Q: The target is terminase, with this sequence: MAIKKELTKEERVKKEINRLKRIYKDMPKDTLLVVEGLIVEAADLRVRLEDIRKDLDENGYDEMFSQSENQDPYERERPQARRYISMNKNYQSIMKQLGDYVPKIPPEPKKKSDGFDEFVMDR

The starting nanobody, numbered sequentially along its chain, is: QVQLQESGGGLVQAGGSLRLSCAASGSISNANHVGWYRQAPGKQRELVAHSFHSGYKYYADSVKGRFTISRDNAKNTVYLQMNSLKPEDTAVYYCNANLDDGSGNFYDYWGQGTQVTVSS

Computed backbone of the complex, before any changes:
Amino acid sequence: MAIKKELTKEERVKKEINRLKRIYKDMPKDTLLVVEGLIVEAADLRVRLEDIRKDLDENGYDEMFSQSENQDPYERERPQARRYISMNKNYQSIMKQLGDYVPKIPPEPKKKSDGFDEFVMDR
Amino acid sequence: QVQLQESGGGLVQAGGSLRLSCAASGSISNANHVGWYRQAPGKQRELVAHSFHSGYKYYADSVKGRFTISRDNAKNTVYLQMNSLKPEDTAVYYCNANLDDGSGNFYDYWGQGTQVTVSS
Repeated sequence: MAIKKELTKEERVKKEINRLKRIYKDMPKDTLLVVEGLIVEAADLRVRLEDIRKDLDENGYDEMFSQSENQDPYERERPQARRYISMNKNYQSIMKQLGDYVPKIPPEPKKKSDGFDEFVMDR
Repeated sequence: QVQLQESGGGLVQAGGSLRLSCAASGSISNANHVGWYRQAPGKQRELVAHSFHSGYKYYADSVKGRFTISRDNAKNTVYLQMNSLKPEDTAVYYCNANLDDGSGNFYDYWGQGTQVTVSS
């Protein structure tokens, strides 16, 4: 049985920041300055998502809940499951923005700043 | 649907200061980031500053130490304090916010821009 060193949340965030910086290390200096905030935000979100996912894996996505002592419990989604979904959307948005600084298979980009009712297609 | 409106632009002498404001029609407290971009004639739009939900702030090298981004979530307003202005800061400045408007997805929203002109 192996003994594992457990990293703190801060150490995990720094490790992820360093990983992301290596992906972008060959970008011009001005580009790296622009994306640094996105990298830090993405790293923070990823670590938080990992922790929530571990809890969900260990404790399930649902819980038994009763609104009163005289009512039979029923199954409902845990708040952590909702938080995971919401934070994952934040994370995917930030990662998509980071991806825009790396060459992609284009079609011609369309501006997404004009307001709208429709979903953004992933590229 | 969130709308952004910039104000505070104008003509200023080199070395002077301006404060840009960007009023949002909805909450910006949960934006992934808010920011300012600028576009000079004949050039591509460039990032000036970002302020992230985590509290991190990033600035283009050309404005570091001179510009400060801030926000007032209670007023749904983003600011750009511009000090020690130079002629090369002349541009249209655009406010940007990356928001979930209730659809569950995040989108970039843009203002119409405000002109800043710095004379030598």

A: All structures and binding effects discussed here come from computed models, not from measurements.

Q: The binder's G104, in CDR3, has no contacts to assign, since the starting design has no reliable pose. How would G104D change the interaction with the target?

A: It is predicted to strengthen it. D104 forms a salt bridge with the target's K89, and this charge pair probably helps anchor the loop. The mutant becomes the baseline.

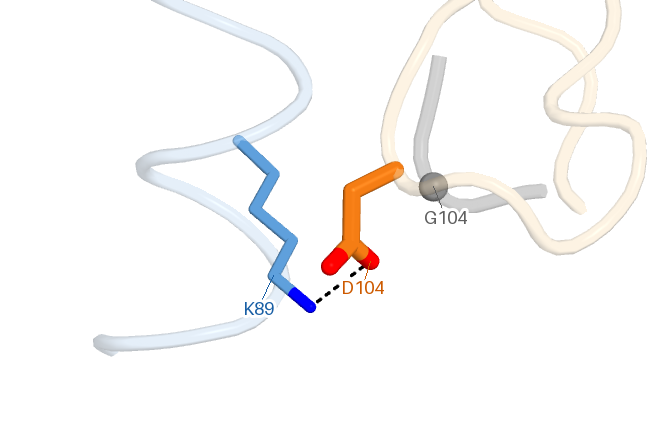
G104D beside the target's K89, with the old side chain gray, the new one orange and target residues blue. These views use one predicted model apiece and draw its polar contacts as dashes; a bond that most other predictions lack is treated as absent in the text.

Q: Nearby, the binder's F106 rests against the target's K89 and S93. How would binding shift with F106L?

A: It would likely weaken sharply, and no dependable pose emerges. Leucine is still hydrophobic, but may lack the broad, flat face this surface needs. F106 stays.

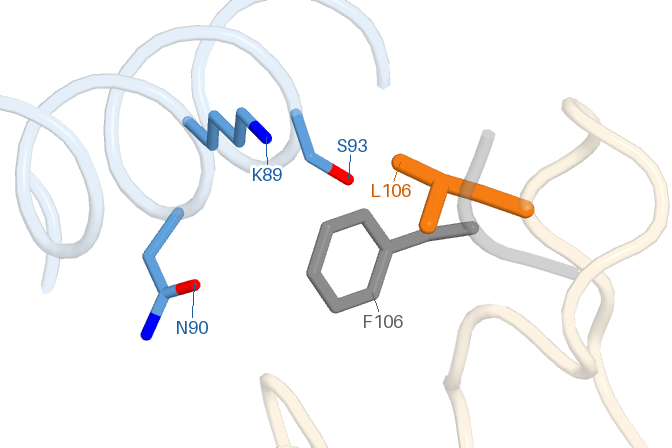
F106L with the target's K89, N90 and S93.

Q: In CDR2, the binder's Y58 lies against the target's L33, E36 and G37, hydrogen bonding to E36 and the L33 backbone. Does binding survive Y58L intact?

A: Yes, and it is predicted to improve. L58 keeps only the packing on L33, and the binder's Y56 loses touch with the target's G37. Leucine against leucine is a good hydrophobic match, but the contacts alone don't explain the gain. Y58L joins the baseline.

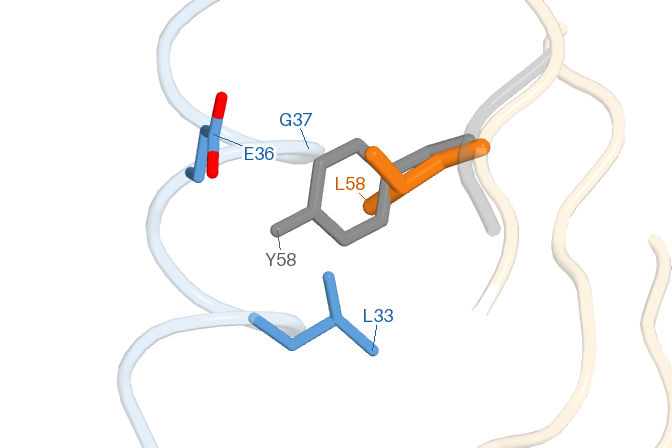
Y58L with the target's L33, E36 and G37.

Q: The binder's H53, also in CDR2, only grazes the target's E41. Does H53P make this a weaker binder?

A: Yes, a much weaker one by prediction, with no trustworthy pose. Histidine offers little contact to lose, so proline's rigid backbone probably distorts the loop. The mutation is dropped.

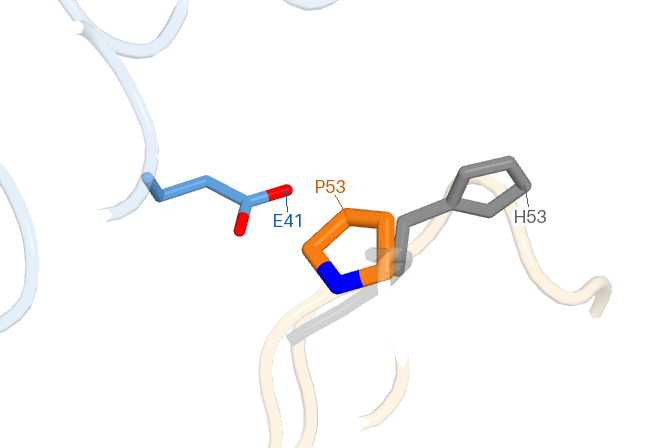
H53P with the target's E41.

Q: Its neighbor F52 covers the target's G37, L38 and E41. Does F52P make the binder stick better?

A: No, predicted binding gets worse. The binder adopts a different pose, with P52 against the target's V40 and D44. Losing the ring and constraining the backbone may both contribute, and the baseline keeps F52.

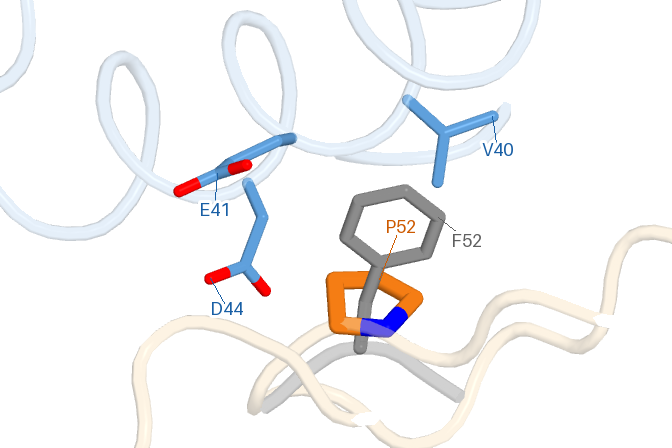
F52P with the target's V40, E41 and D44.

Q: Back at the binder's H53, with its faint touch on the target's E41, in what direction would H53R move binding?

A: It is expected to stay about where it is. R53 packs against and hydrogen bonds to the target's N90, so a long side chain apparently fits, but the new contact brings no clear benefit. The baseline is unchanged.

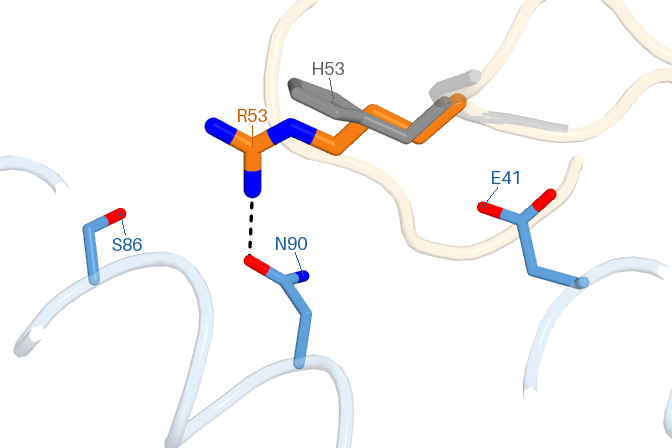
H53R with the target's E41, S86 and N90.

Q: How would F52L, replacing the binder's ring over the target's G37, L38 and E41, change the interaction?

A: It is predicted to weaken it greatly, leaving no settled pose. Glycine exposes a flat patch of helix that a ring can lie on. With both leucine and proline faring worse, that shape seems important, so F52 remains.

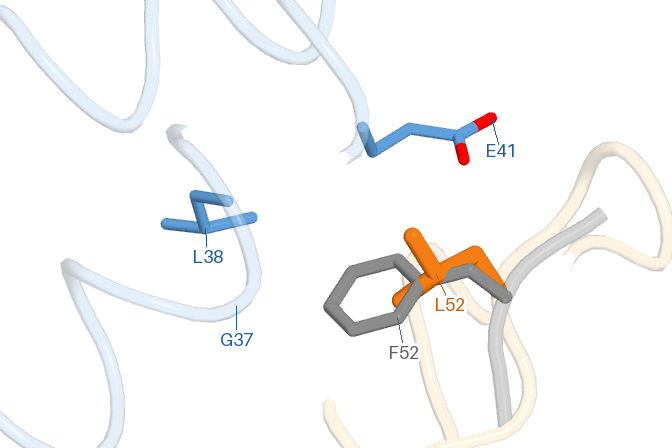
F52L with the target's G37, L38 and E41.

Q: The binder's S54, in CDR2, hydrogen bonds to the target's E41 through both side chain and backbone. How would binding shift with S54A?

A: It would probably fall steeply, and the model finds no convincing pose. Alanine lacks only the hydroxyl, which points to that group's bond with E41 as an anchor. S54 is kept.

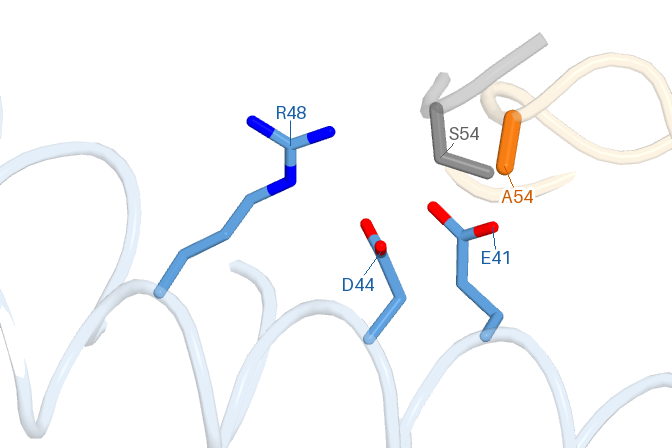
S54A with the target's E41, D44 and R48.

Q: The binder's H53 still just brushes the target's E41. Does binding survive H53Y intact?

A: Yes, and the modelled binding improves. Y53 packs against the target's L45, M87 and N90, while the binder's S54 gains a backbone hydrogen bond to the target's R48. The larger ring probably fills a partly hydrophobic space that histidine and arginine use less well. H53Y enters the baseline.

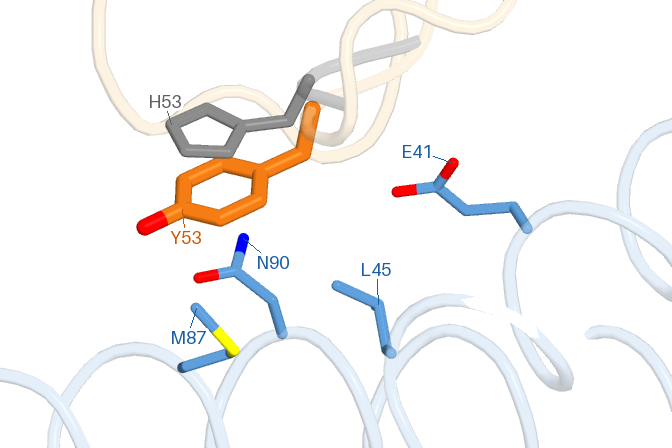
H53Y with the target's E41, L45, M87 and N90.

Q: In CDR1, the binder's H33 hydrogen bonds to the target's Q97. Does H33F make this a weaker binder?

A: No, the prediction is a stronger one. F33 gives up that bond and packs on the target's L38, while the binder's F106 loses contact with the target's K89. Covering a hydrophobic side chain plausibly outweighs those losses, and H33F is carried forward.

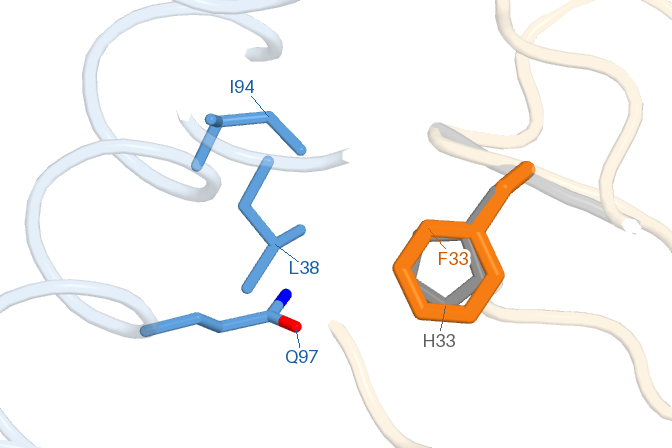
H33F with the target's L38, I94 and Q97.

Q: The binder's Y56, in CDR2, leans on the target's V40. Does Y56G make the binder stick better?

A: No, computed binding is far worse. G56 makes no lasting contact and the pose shifts. Glycine uncovers V40 and may also loosen the loop, so Y56 stays.

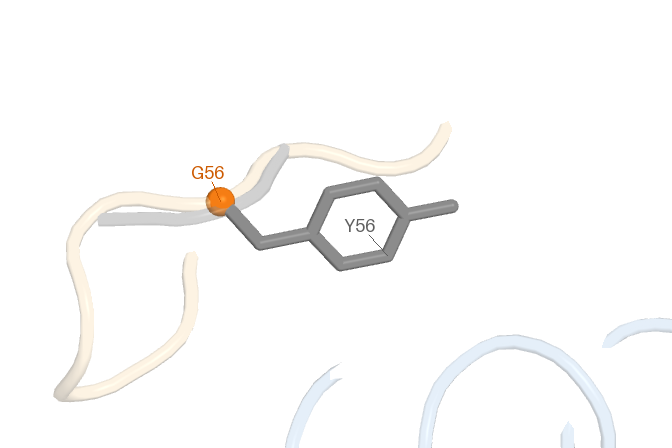
Y56G on the binder, with no target residue close enough to draw.

Q: The binder's S54 now packs on the target's D44, bonds through its backbone to E41 and R48, and holds E41 with its hydroxyl. In what direction would S54A move binding on this baseline?

A: Far downward again, by prediction. This time a pose holds: A54 keeps both backbone bonds and touches the target's L45. In CDR3, D104 gains a backbone bond to the target's K96, and F106 moves from S93 to K96 and Q97. Those additions apparently cannot replace the hydroxyl's bond, and serine remains.

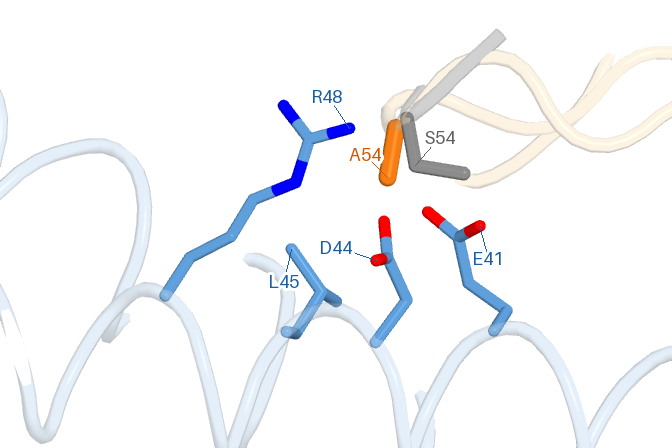
S54A with the target's E41, D44, L45 and R48.

Q: The binder's F106 currently rests on the target's S93 alone. How would F106Y change the interaction?

A: It likely wouldn't change it much. Y106 packs on the target's K96, Q97 and K112 and hydrogen bonds to D100, while the binder's F33 replaces its N32 against the target's I94. Keeping a ring seems to preserve predicted binding, but the extra contacts add no clear advantage. The baseline retains F106.

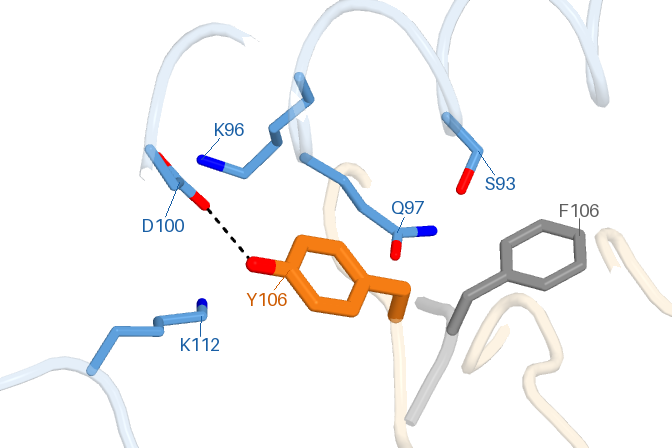
F106Y with the target's S93, K96, Q97, D100 and K112.

Q: How would binding shift with S54I, given the binder serine's bonds to the target's E41 and R48 and its packing on D44?

A: It would likely weaken a great deal. I54 packs on the target's E41, D44, L45 and R48, but keeps only the backbone bond to E41. The binder's Y53 and N32 lose the target's L45 and I94 respectively, and CDR3 rearranges as with alanine. Both replacements lack the hydroxyl, and isoleucine may also crowd this charged site. S54 stays.

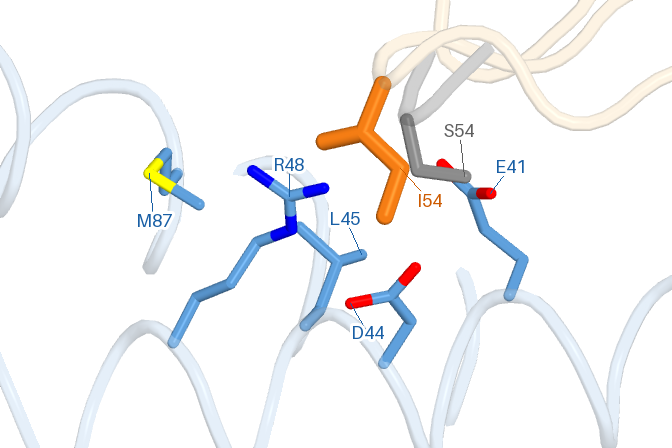
S54I with the target's E41, D44, L45 and R48.

Q: The binder's F33 sits against the target's L38. Does binding survive F33M intact?

A: No, it is predicted to weaken severely, with no reliable pose. Histidine and phenylalanine both support a pose here, suggesting that a rigid ring does something flexible methionine cannot. F33 is retained.

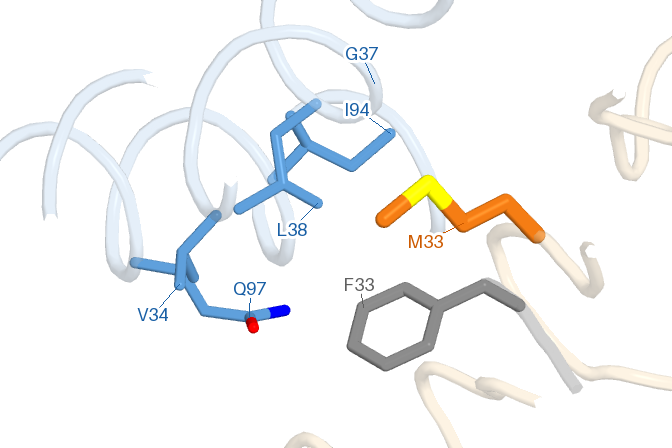
F33M with the target's L38, I94 and Q97.

Q: Does F106E, replacing the binder's ring on the target's S93, make this a weaker binder?

A: Yes, far weaker in the model, and no firm pose is found. Despite the target's nearby lysines, a negative charge seems no substitute for a ring, which fits the leucine and tyrosine results. The mutation is discarded.

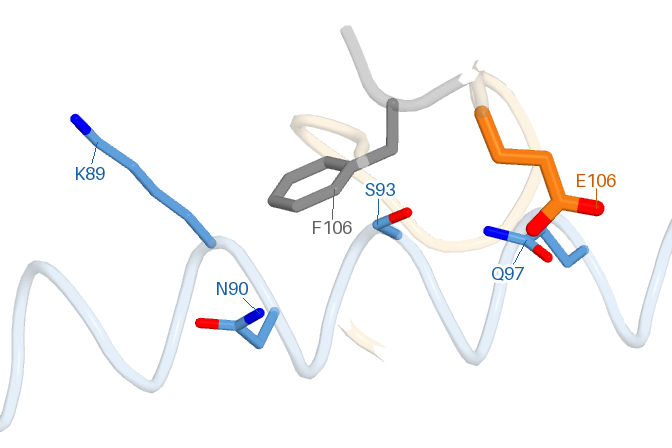
F106E with the target's K89, N90, S93 and Q97.

Q: Which design comes out best overall?

A: The one carrying H33F/H53Y/Y58L/G104D. It has a confident modelled interface and is predicted to bind far better than the start.

Its sequence is: QVQLQESGGGLVQAGGSLRLSCAASGSISNANFVGWYRQAPGKQRELVAHSFYSGYKLYADSVKGRFTISRDNAKNTVYLQMNSLKPEDTAVYYCNANLDDGSDNFYDYWGQGTQVTVSS

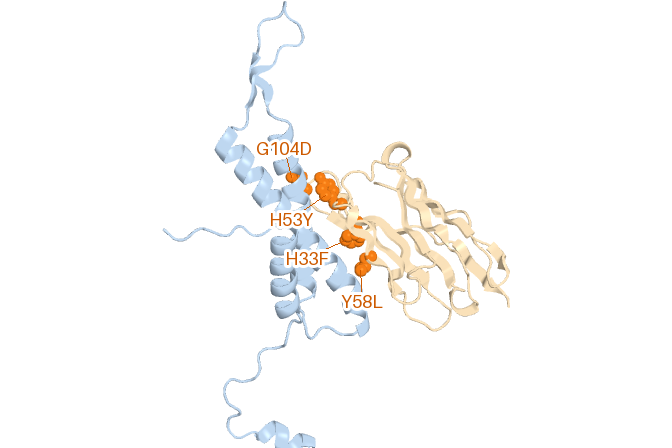
The final complex, with the target pale blue, the binder pale orange and side chains that differ from the start as orange spheres.

Q: What does this target want from a binder?

A: The predictions favor rings and other hydrophobic side chains across its helices. On the binder, that means F52 over the target's G37 and E41, Y53 against L45, M87 and N90, F33 on L38, Y56 on V40, and L58 on L33. Binder position 106, near the target's S93, accepts phenylalanine or tyrosine.

They also favor two polar anchors on the binder: S54, bonded to the target's E41 and R48, and an aspartate at 104, paired with the target's K89. The binder's N30, N32 and N98 add hydrogen bonds around the target's N90, S93 and Q97, and framework L47 packs on the target's L33 and V34, though no mutant tests these.

They argue against proline at binder positions 52 and 53, removing the rings at 33, 52, 56 or 106, and replacing the hydroxyl at 54 with hydrophobic packing, even when that adds contacts.